Target, prefoldin subunit beta from an unclassified Methanosphaera: MDMPQNVQEQLNQFQQVQQQAQSIAMQKQTVTLQINEAKKALDELSKTDDDRDVYRTSGPLLIKTTKADSESELKDNIEMLEIRQKTIEKQEKRIASRLEELQESLQSAMNQMQQ

Starting binder: QFRRLDSSRFLVAPAGDPDEDGRPFHIFVFNEPLEPDTAYLLPATDADGRVPRYFVLERRADGTVRIIADLRLQ

In silico complex, binder last:
């Protein structure tokens, strides 16, 4: 007997949610690296002399700016990245819960087929 | 002129998300002033100590500084 359509649909959803889990794990890795890189840069910038030339990119150009403005921009960026990291962590937990729900639904459907 | 800067002579940091034009922005800090009419090769080291990216910058005689190449090695 072929597998019921509702079980087939749940298997398809399980596979899609697994792909989402992989995607969110990659996003988490990326944002974690960005945070670490920005924090290291802020620490190094805070130790530089105030008379060093500091530039900020603007399209293909570098625009001269100050250490103080650059420190402020880096701090704002770190804060934004940490918020994004928390959002990604929430999404990761929802995806994990969804996978558990699909596994339970599949097990129930398979048990009913035994009848 | 064309010079290669050792990675210890400058700092490059991601400073924000890409703007609406899709361009990420960075902060560059140089230990010494850039010379006019000079292009610089900058190895950008990531957090793991690898060099996945190089920038080529140019300071023109009029004082403008621009990115003339952004080379990714992956």
């Amino acid at each position: 007997m072929d597998m019921p359509q509702n079980v087939q649909e749940q298997l398809n959803q399980f596979q899609q949610v697994q792909q989402q889990a992989q995607s969110i794990a990659m996003q988490k890795q990326t944002v974690t690296l960005q945070i670490n890189e920005a924090k290291k840069a802020l620490d190094e910038l805070s130790k530089t002399d105030d008379d060093r030339d500091v530039y900020r990119t603007s399209g293909p150009l570098l625009i001269k700016t100050t250490k103080a403005d650059s420190e402020s921009e880096l701090k704002d960026n770190i804060e934004m990245l940490e918020i994004r990291q928390k959002t990604i962590e929430k999404q990761e937990k929802r995806i994990a819960s969804r996978l558990e729900e699909l596994q339970e639904s599949l097990q129930s459907a398979m048990n009913q087929m035994q009848q | 002129q064309f010079r290669r800067l050792d990675s210890s002579r400058f700092l490059v940091a991601p400073a924000g998300d890409p703007d609406e034009d899709g361009r990420p922005f960075h902060i560059f800090v140089f230990n010494e002033p850039l010379e006019p009419d000079t292009a610089y090769l900058l190895p950008a080291t990531d957090a793991d100590g690898r060099v996945p990216r190089y920038f080529v910058l140019e300071r023109r005689a009029d004082g403008t500084v621009r990115i003339i190449a952004d080379l990714r090695l992956q």

All structures and binding effects were predicted by computation, and none was measured experimentally.

The first variant placed serine at binder Gly16 and tyrosine at Val65, a combination predicted to be highly unfavorable for binding. No reliable complex was obtained. Gly16 had only grazed target Asn77, whereas Val65 had packed against target Tyr55 and Leu62 and formed a backbone hydrogen bond with Leu62. Tyrosine may have crowded this strand pairing, but the substitutions were not tested separately. The starting design remained the reference.

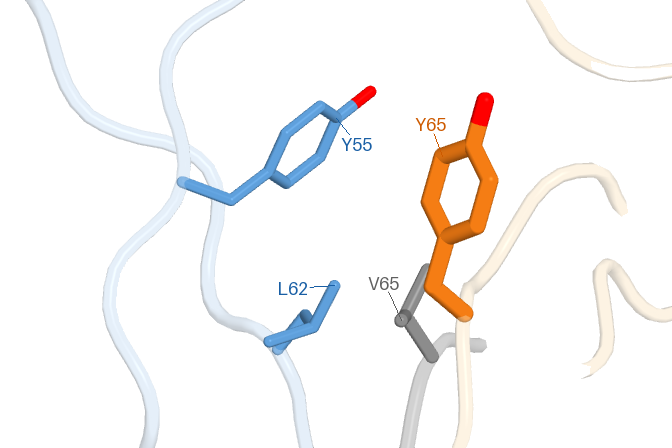
Tyrosine in place of Val65 beside target Tyr55 and Leu62, with the old side chain gray, the new one orange and target residues blue. Here and below, any dashes link polar atoms that lie close in one sampled model; the discussion ignores those that don't recur across predictions.

Phenylalanine in place of Val29 was predicted to disfavor complex formation. The valine lay in the binder's third strand, against target Val54, between two residues hydrogen-bonded to the target backbone. The variant had no dependable binding pose, suggesting that an aromatic ring was too large there.

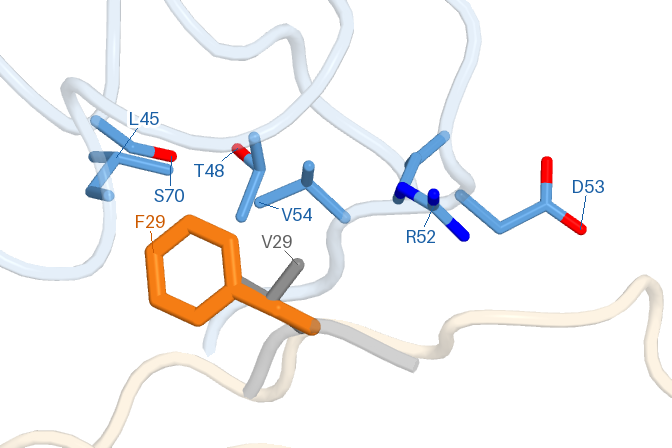
Phenylalanine in place of Val29, with target Leu45, Thr48, Arg52 and Val54.

With proline in place of Gly16, predicted engagement of the target waned, and the complex could not be modelled with confidence. Glycine's marginal contact with target Asn77 offered little explanation. Proline restricts the backbone and may have suited the second strand poorly in this arrangement.

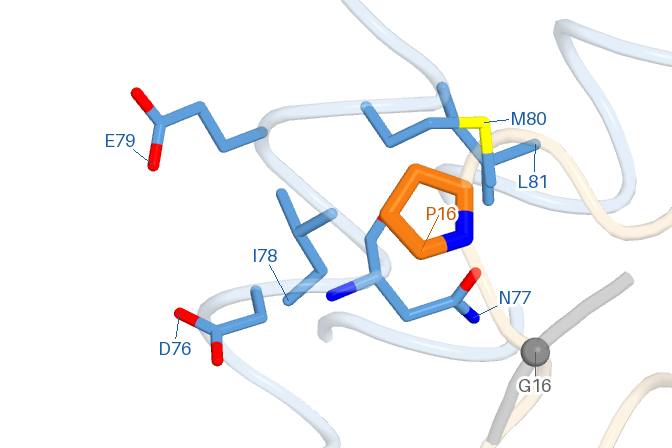
Proline in place of Gly16, overlaid on the reference pose near target Asn77, Met80 and Leu81.

Alanine in place of Leu11 was computed to be unfavorable. The leucine had extended from the second strand to helical Glu44 and Leu45 of the target. No reliable pose remained, plausibly because a methyl group could not cover the same nonpolar surface.

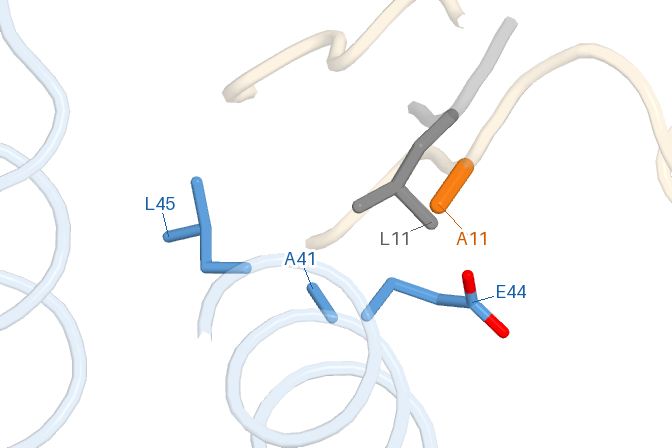
Alanine in place of Leu11, with target Ala41, Glu44 and Leu45.

Tyrosine in place of Asp17, together with arginine in place of Pro33, was predicted to strongly disfavor complex formation and gave no trustworthy pose. Asp17 had contacted target Met80 and formed a salt bridge with Arg84, while Pro33, in a loop, had scarcely reached target Asp53. Lost charge pairing, added bulk or a looser loop could each have contributed.

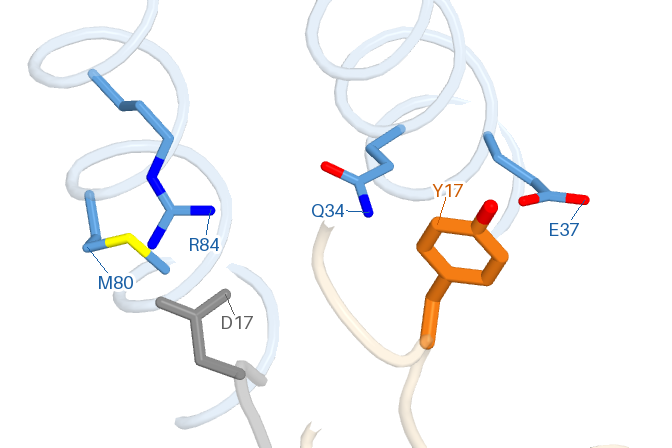
Tyrosine in place of Asp17, overlaid on the reference pose near target Met80 and Arg84.

Modelled engagement declined for the variant with histidine in place of Ala15 and valine in place of Ile67. Histidine rested against target Glu73 and Leu74, which alanine had only brushed. In the sixth strand, valine kept the backbone hydrogen bond to target Pro60 and the contact with Leu62, but no longer reached Thr57. That loss may have mattered, although neither substitution was isolated.

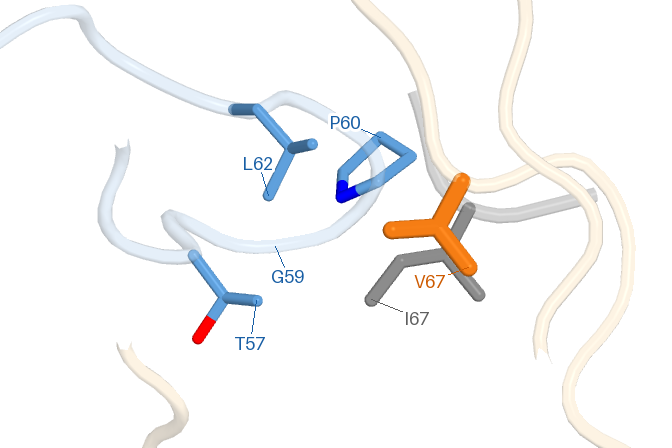
Valine in place of Ile67, with target Thr57, Pro60 and Leu62.

Lysine in place of Arg66 had essentially no predicted effect and was not retained. Like arginine, it lay against target Leu61, and it also touched Pro60. Both residues carry a positive charge on a long aliphatic stem, which probably made them interchangeable.

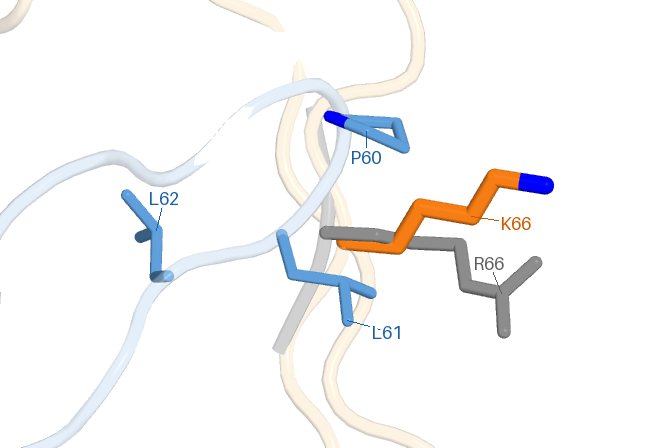
Lysine in place of Arg66, with target Pro60, Leu61 and Leu62.

Leucine in place of Ala15, combined with serine in place of Asp17, left predicted complex formation about the same. Leucine gained packing against target Glu73 and Leu74, while serine gave up the Arg84 salt bridge and the packing on Met80. Either the effects offset each other or both were small. The reference was unchanged.

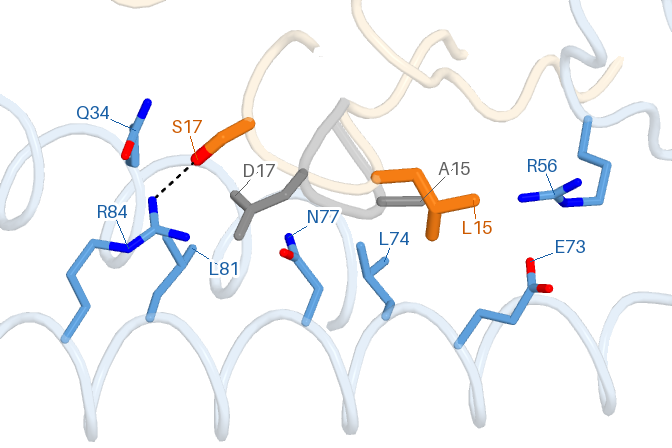
Leucine in place of Ala15 and serine in place of Asp17, with target Glu73, Leu74, Asn77 and Arg84.

Predicted engagement intensified with isoleucine in place of Ala13 and phenylalanine in place of Arg66, and this variant became the reference. Alanine had made only glancing contacts with target Ala41 and Leu74, whereas isoleucine packed against Ala41, Glu44 and Leu45. Phenylalanine lay on target Leu61, as arginine had.

Neighboring contacts also shifted. Binder Leu11 left target Glu44 and Leu45, and binder Pro14 withdrew from Glu37. Binder Ile27 reached Leu45, while binder Pro18 met Asn77 and formed a backbone hydrogen bond to Arg84. Nonpolar packing by Ile13 was a plausible source of the gain, but this comparison did not separate the substitutions.

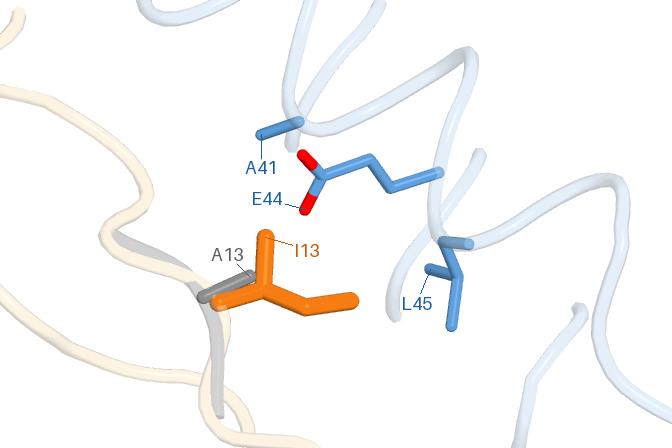
Isoleucine in place of Ala13, with the previous binder overlaid on the new pose beside target Ala41, Glu44 and Leu45.

Glutamate in place of Pro14 was predicted to be favorable and was carried forward. Proline had been in slight contact with target Glu37 and Ala41. Glutamate brought a negative charge close to Glu37, which would ordinarily be repulsive, so the contacts did not explain the gain. Removing proline may have allowed a more regular strand.

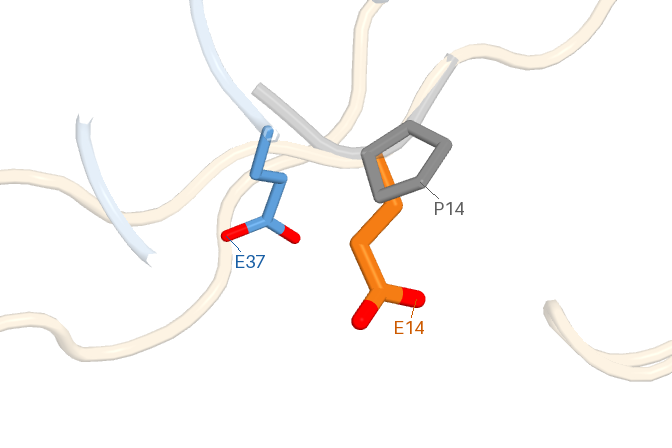
Glutamate in place of Pro14, with target Glu37.

Aspartate in place of Ala15 was expected to strongly disfavor complex formation, and no credible pose was found. The alanine had sat at the edge of contact with target Glu37, Ala41 and Leu74. A carboxylate there would probably have faced both a like charge and nonpolar surroundings.

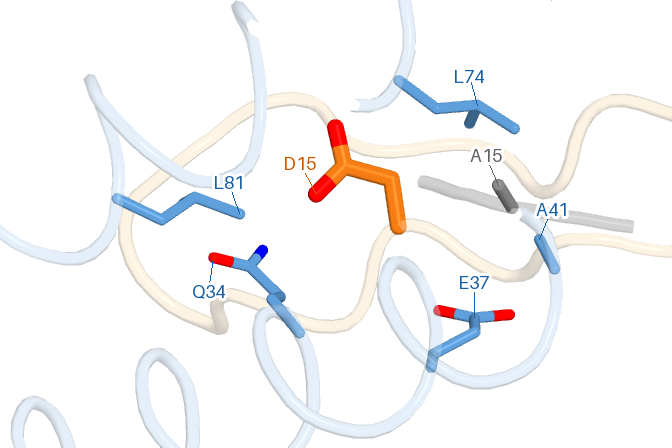
Aspartate in place of Ala15, overlaid on the reference pose near target Glu37, Ala41 and Leu74.

Computed engagement weakened with asparagine in place of Asp17 and leucine in place of His26. In the current reference, Asp17 formed a salt bridge with target Arg56, which the neutral asparagine hardly touched. Leucine preserved the backbone hydrogen bonds to target Thr57 and added packing against it, and binder Gly16 gained a hydrogen bond to Asn77. The lost salt bridge was a possible cause, though the two substitutions were confounded.

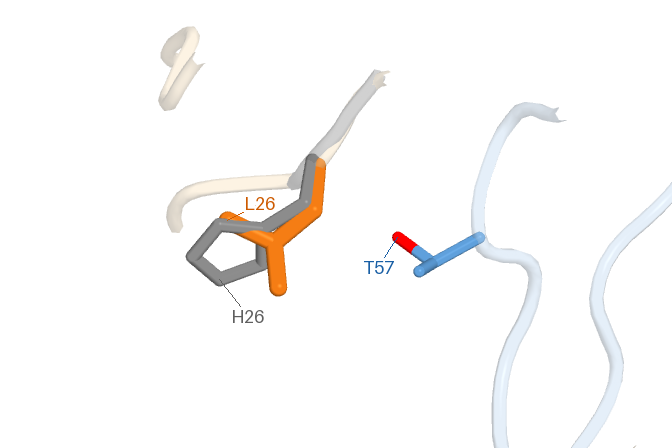
Leucine in place of His26, with target Thr57.

Alanine in place of Leu34 was predicted to be highly unfavorable. From the loop after the third strand, leucine had packed against target Tyr55, whereas alanine merely grazed Asp53. Binder Phe28 also lost contact with target Thr57, suggesting that Leu34 supported a wider hydrophobic cluster over the target strand.

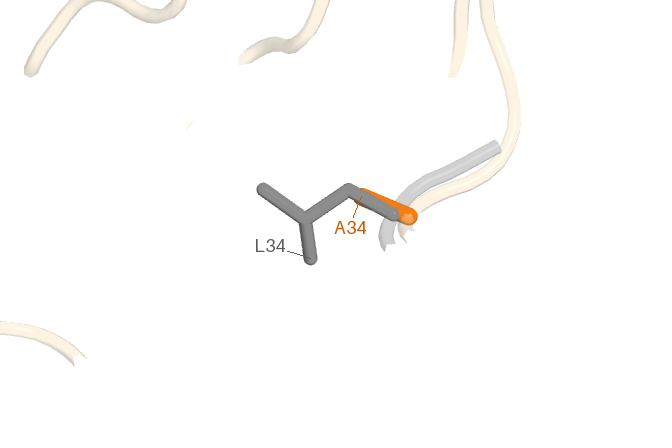
Alanine in place of Leu34, with the previous binder overlaid on the new pose and no target residue close enough to be drawn.

Threonine in place of Ile13 was predicted to leave complex formation largely unaffected and was not adopted. It stayed against target Ala41, lost Leu45 and formed a hydrogen bond with Glu44, while binder Leu11 regained contact with Glu44. Threonine shares isoleucine's strand-favoring branched shape, and the new contacts may have compensated for its smaller nonpolar surface.

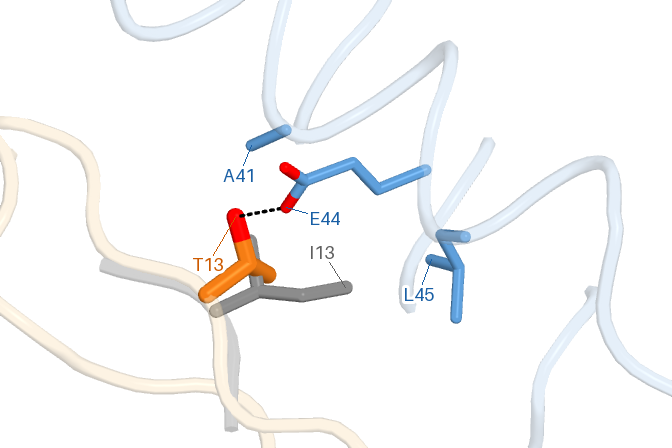
Threonine in place of Ile13, with target Ala41, Glu44 and Leu45.

Proline was tested again in place of Gly16, and predicted engagement increased, making this variant the reference. Glycine had by then formed a backbone hydrogen bond to target Glu37. Proline instead packed against helical Gln34, Glu37 and Ala38, and binder Glu14 was no longer close to Glu37. The same substitution had been detrimental in the starting design, where position 16 lay near target Asn77. The intervening substitutions had apparently positioned it where the ring could fit.

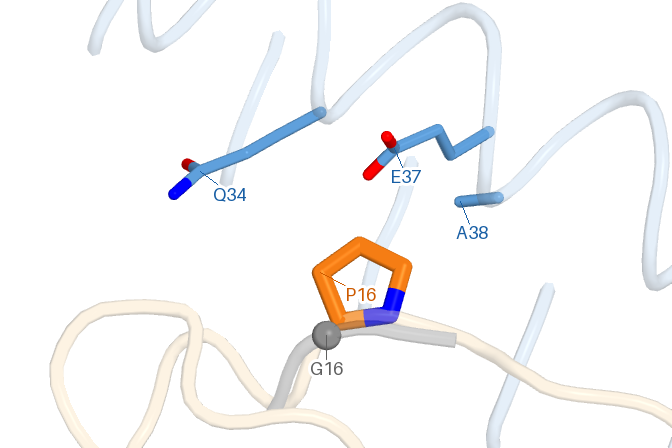
Proline in place of Gly16, with target Gln34, Glu37 and Ala38.

Methionine in place of Leu57 was computed to be unfavorable. Both side chains reached from the fifth strand to target Leu62, so the contacts did not account for the decline. The more flexible methionine may have fitted less snugly.

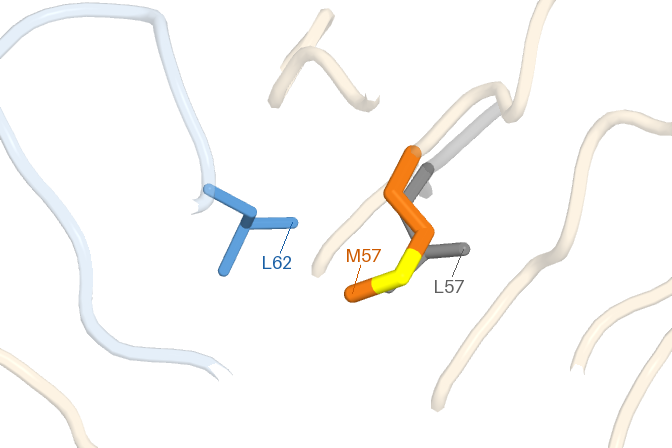
Methionine in place of Leu57, with target Leu62.

Valine in place of Ala15 was predicted to disfavor complex formation. Valine packed against target Leu74, which alanine had only skimmed, and binder Pro16 gained a backbone hydrogen bond to Asn77. However, binder Ile13 and Ile27 both lost target Leu45, and Ile27 also lost Leu74. Valine appeared to displace neighboring packing in this pose, although the larger leucine had been tolerated in an earlier double variant.

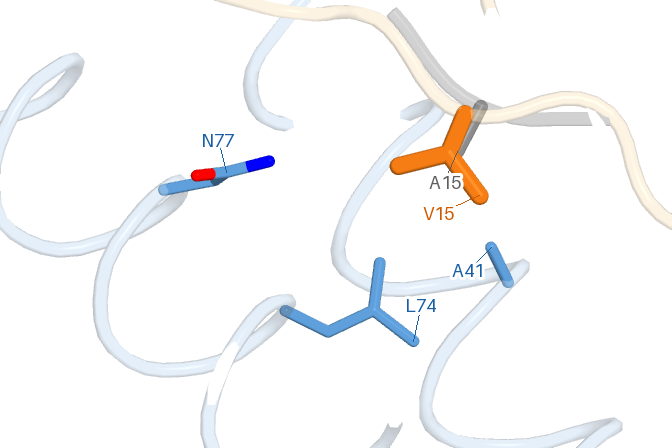
Valine in place of Ala15, with target Ala41, Leu74 and Asn77.

Modelled engagement waned with glutamate in place of Pro18. This loop position still contacted target Asn77, Met80 and Leu81, but its backbone hydrogen bond to Arg84 disappeared, as did the contact of binder Ile27 with Leu45. Pro16 gained a hydrogen bond to target Asn77. Proline's rigid, nonpolar ring probably suited this largely hydrophobic patch better than a flexible acid.

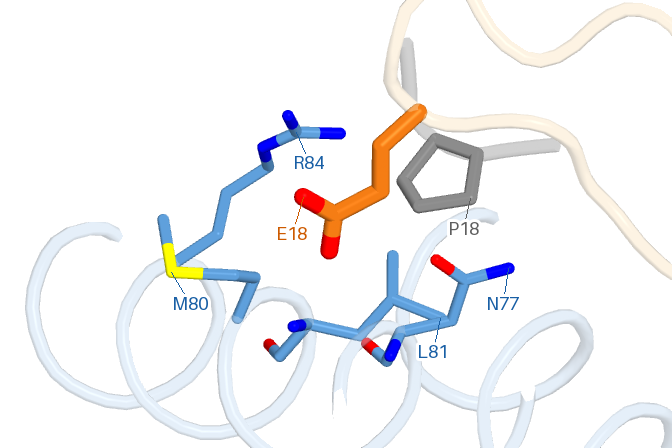
Glutamate in place of Pro18, with target Asn77, Met80, Leu81 and Arg84.

Restoring arginine in place of Phe66 had no appreciable predicted effect, and the reference kept phenylalanine. Either residue packed against target Leu61. The ring was therefore dispensable in this background, which pointed to Ile13 as the likelier source of their earlier joint gain.

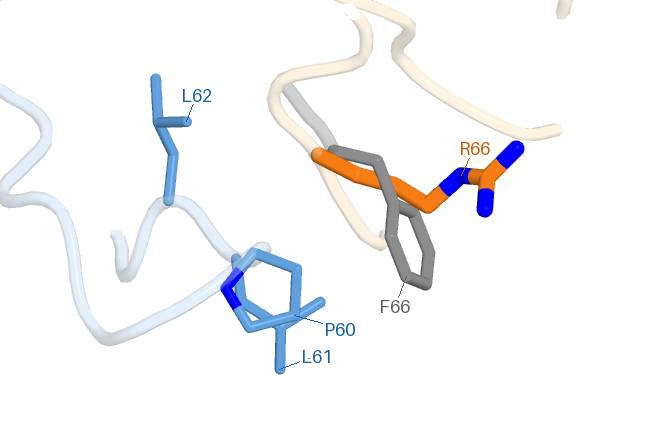
Arginine in place of Phe66, with target Pro60, Leu61 and Leu62.

The best design carried Ile13, Glu14, Pro16 and Phe66. It was predicted to bind far better than the starting design, with a confidently modelled interface.

Final binder: QFRRLDSSRFLVIEAPDPDEDGRPFHIFVFNEPLEPDTAYLLPATDADGRVPRYFVLERRADGTVFIIADLRLQ

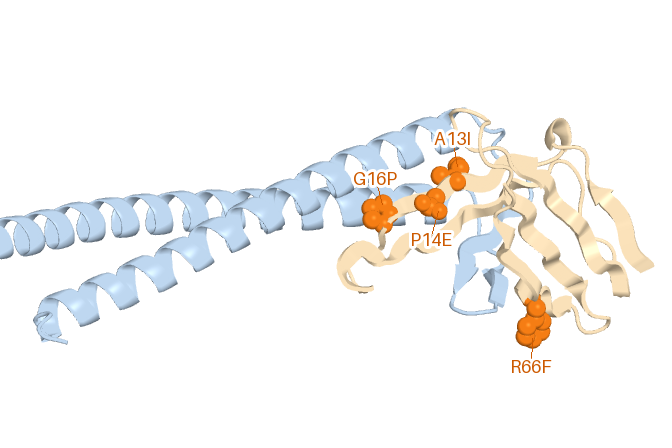
The final complex, with the target pale blue, the binder pale orange and side chains that differ from the start as orange spheres.

Overall, the predictions favored a binder that paired with the target's strands and covered the adjacent nonpolar surfaces. Binder His26, Phe28 and Phe30 made backbone hydrogen bonds to target Thr57, Tyr55 and Asp53, while binder Val65 and Ile67 did so to Leu62 and Pro60. Around this framework, leucine was preferred at binder position 34 against target Tyr55 and at position 57 against Leu62, as was a compact valine at position 29 against Val54. Binder position 66 accepted arginine, lysine or phenylalanine.

Against the target's helices, the predictions favored a branched residue, isoleucine or threonine, at binder position 13, glutamate over proline at 14, alanine at 15 and proline at 18. Proline at 16 was beneficial only in the later background, where it faced target Gln34, Glu37 and Ala38. Binder Ile27 packed against target Leu45 and Leu74, and binder Asp17 paired with Arg56, although the value of that salt bridge was never isolated. The changes to avoid, according to the predictions, were acids at binder positions 15 and 18, valine at 15, an aromatic ring at 29 and possibly 65, methionine at 57, and the shortening of leucines that packed against the target, above all Leu34.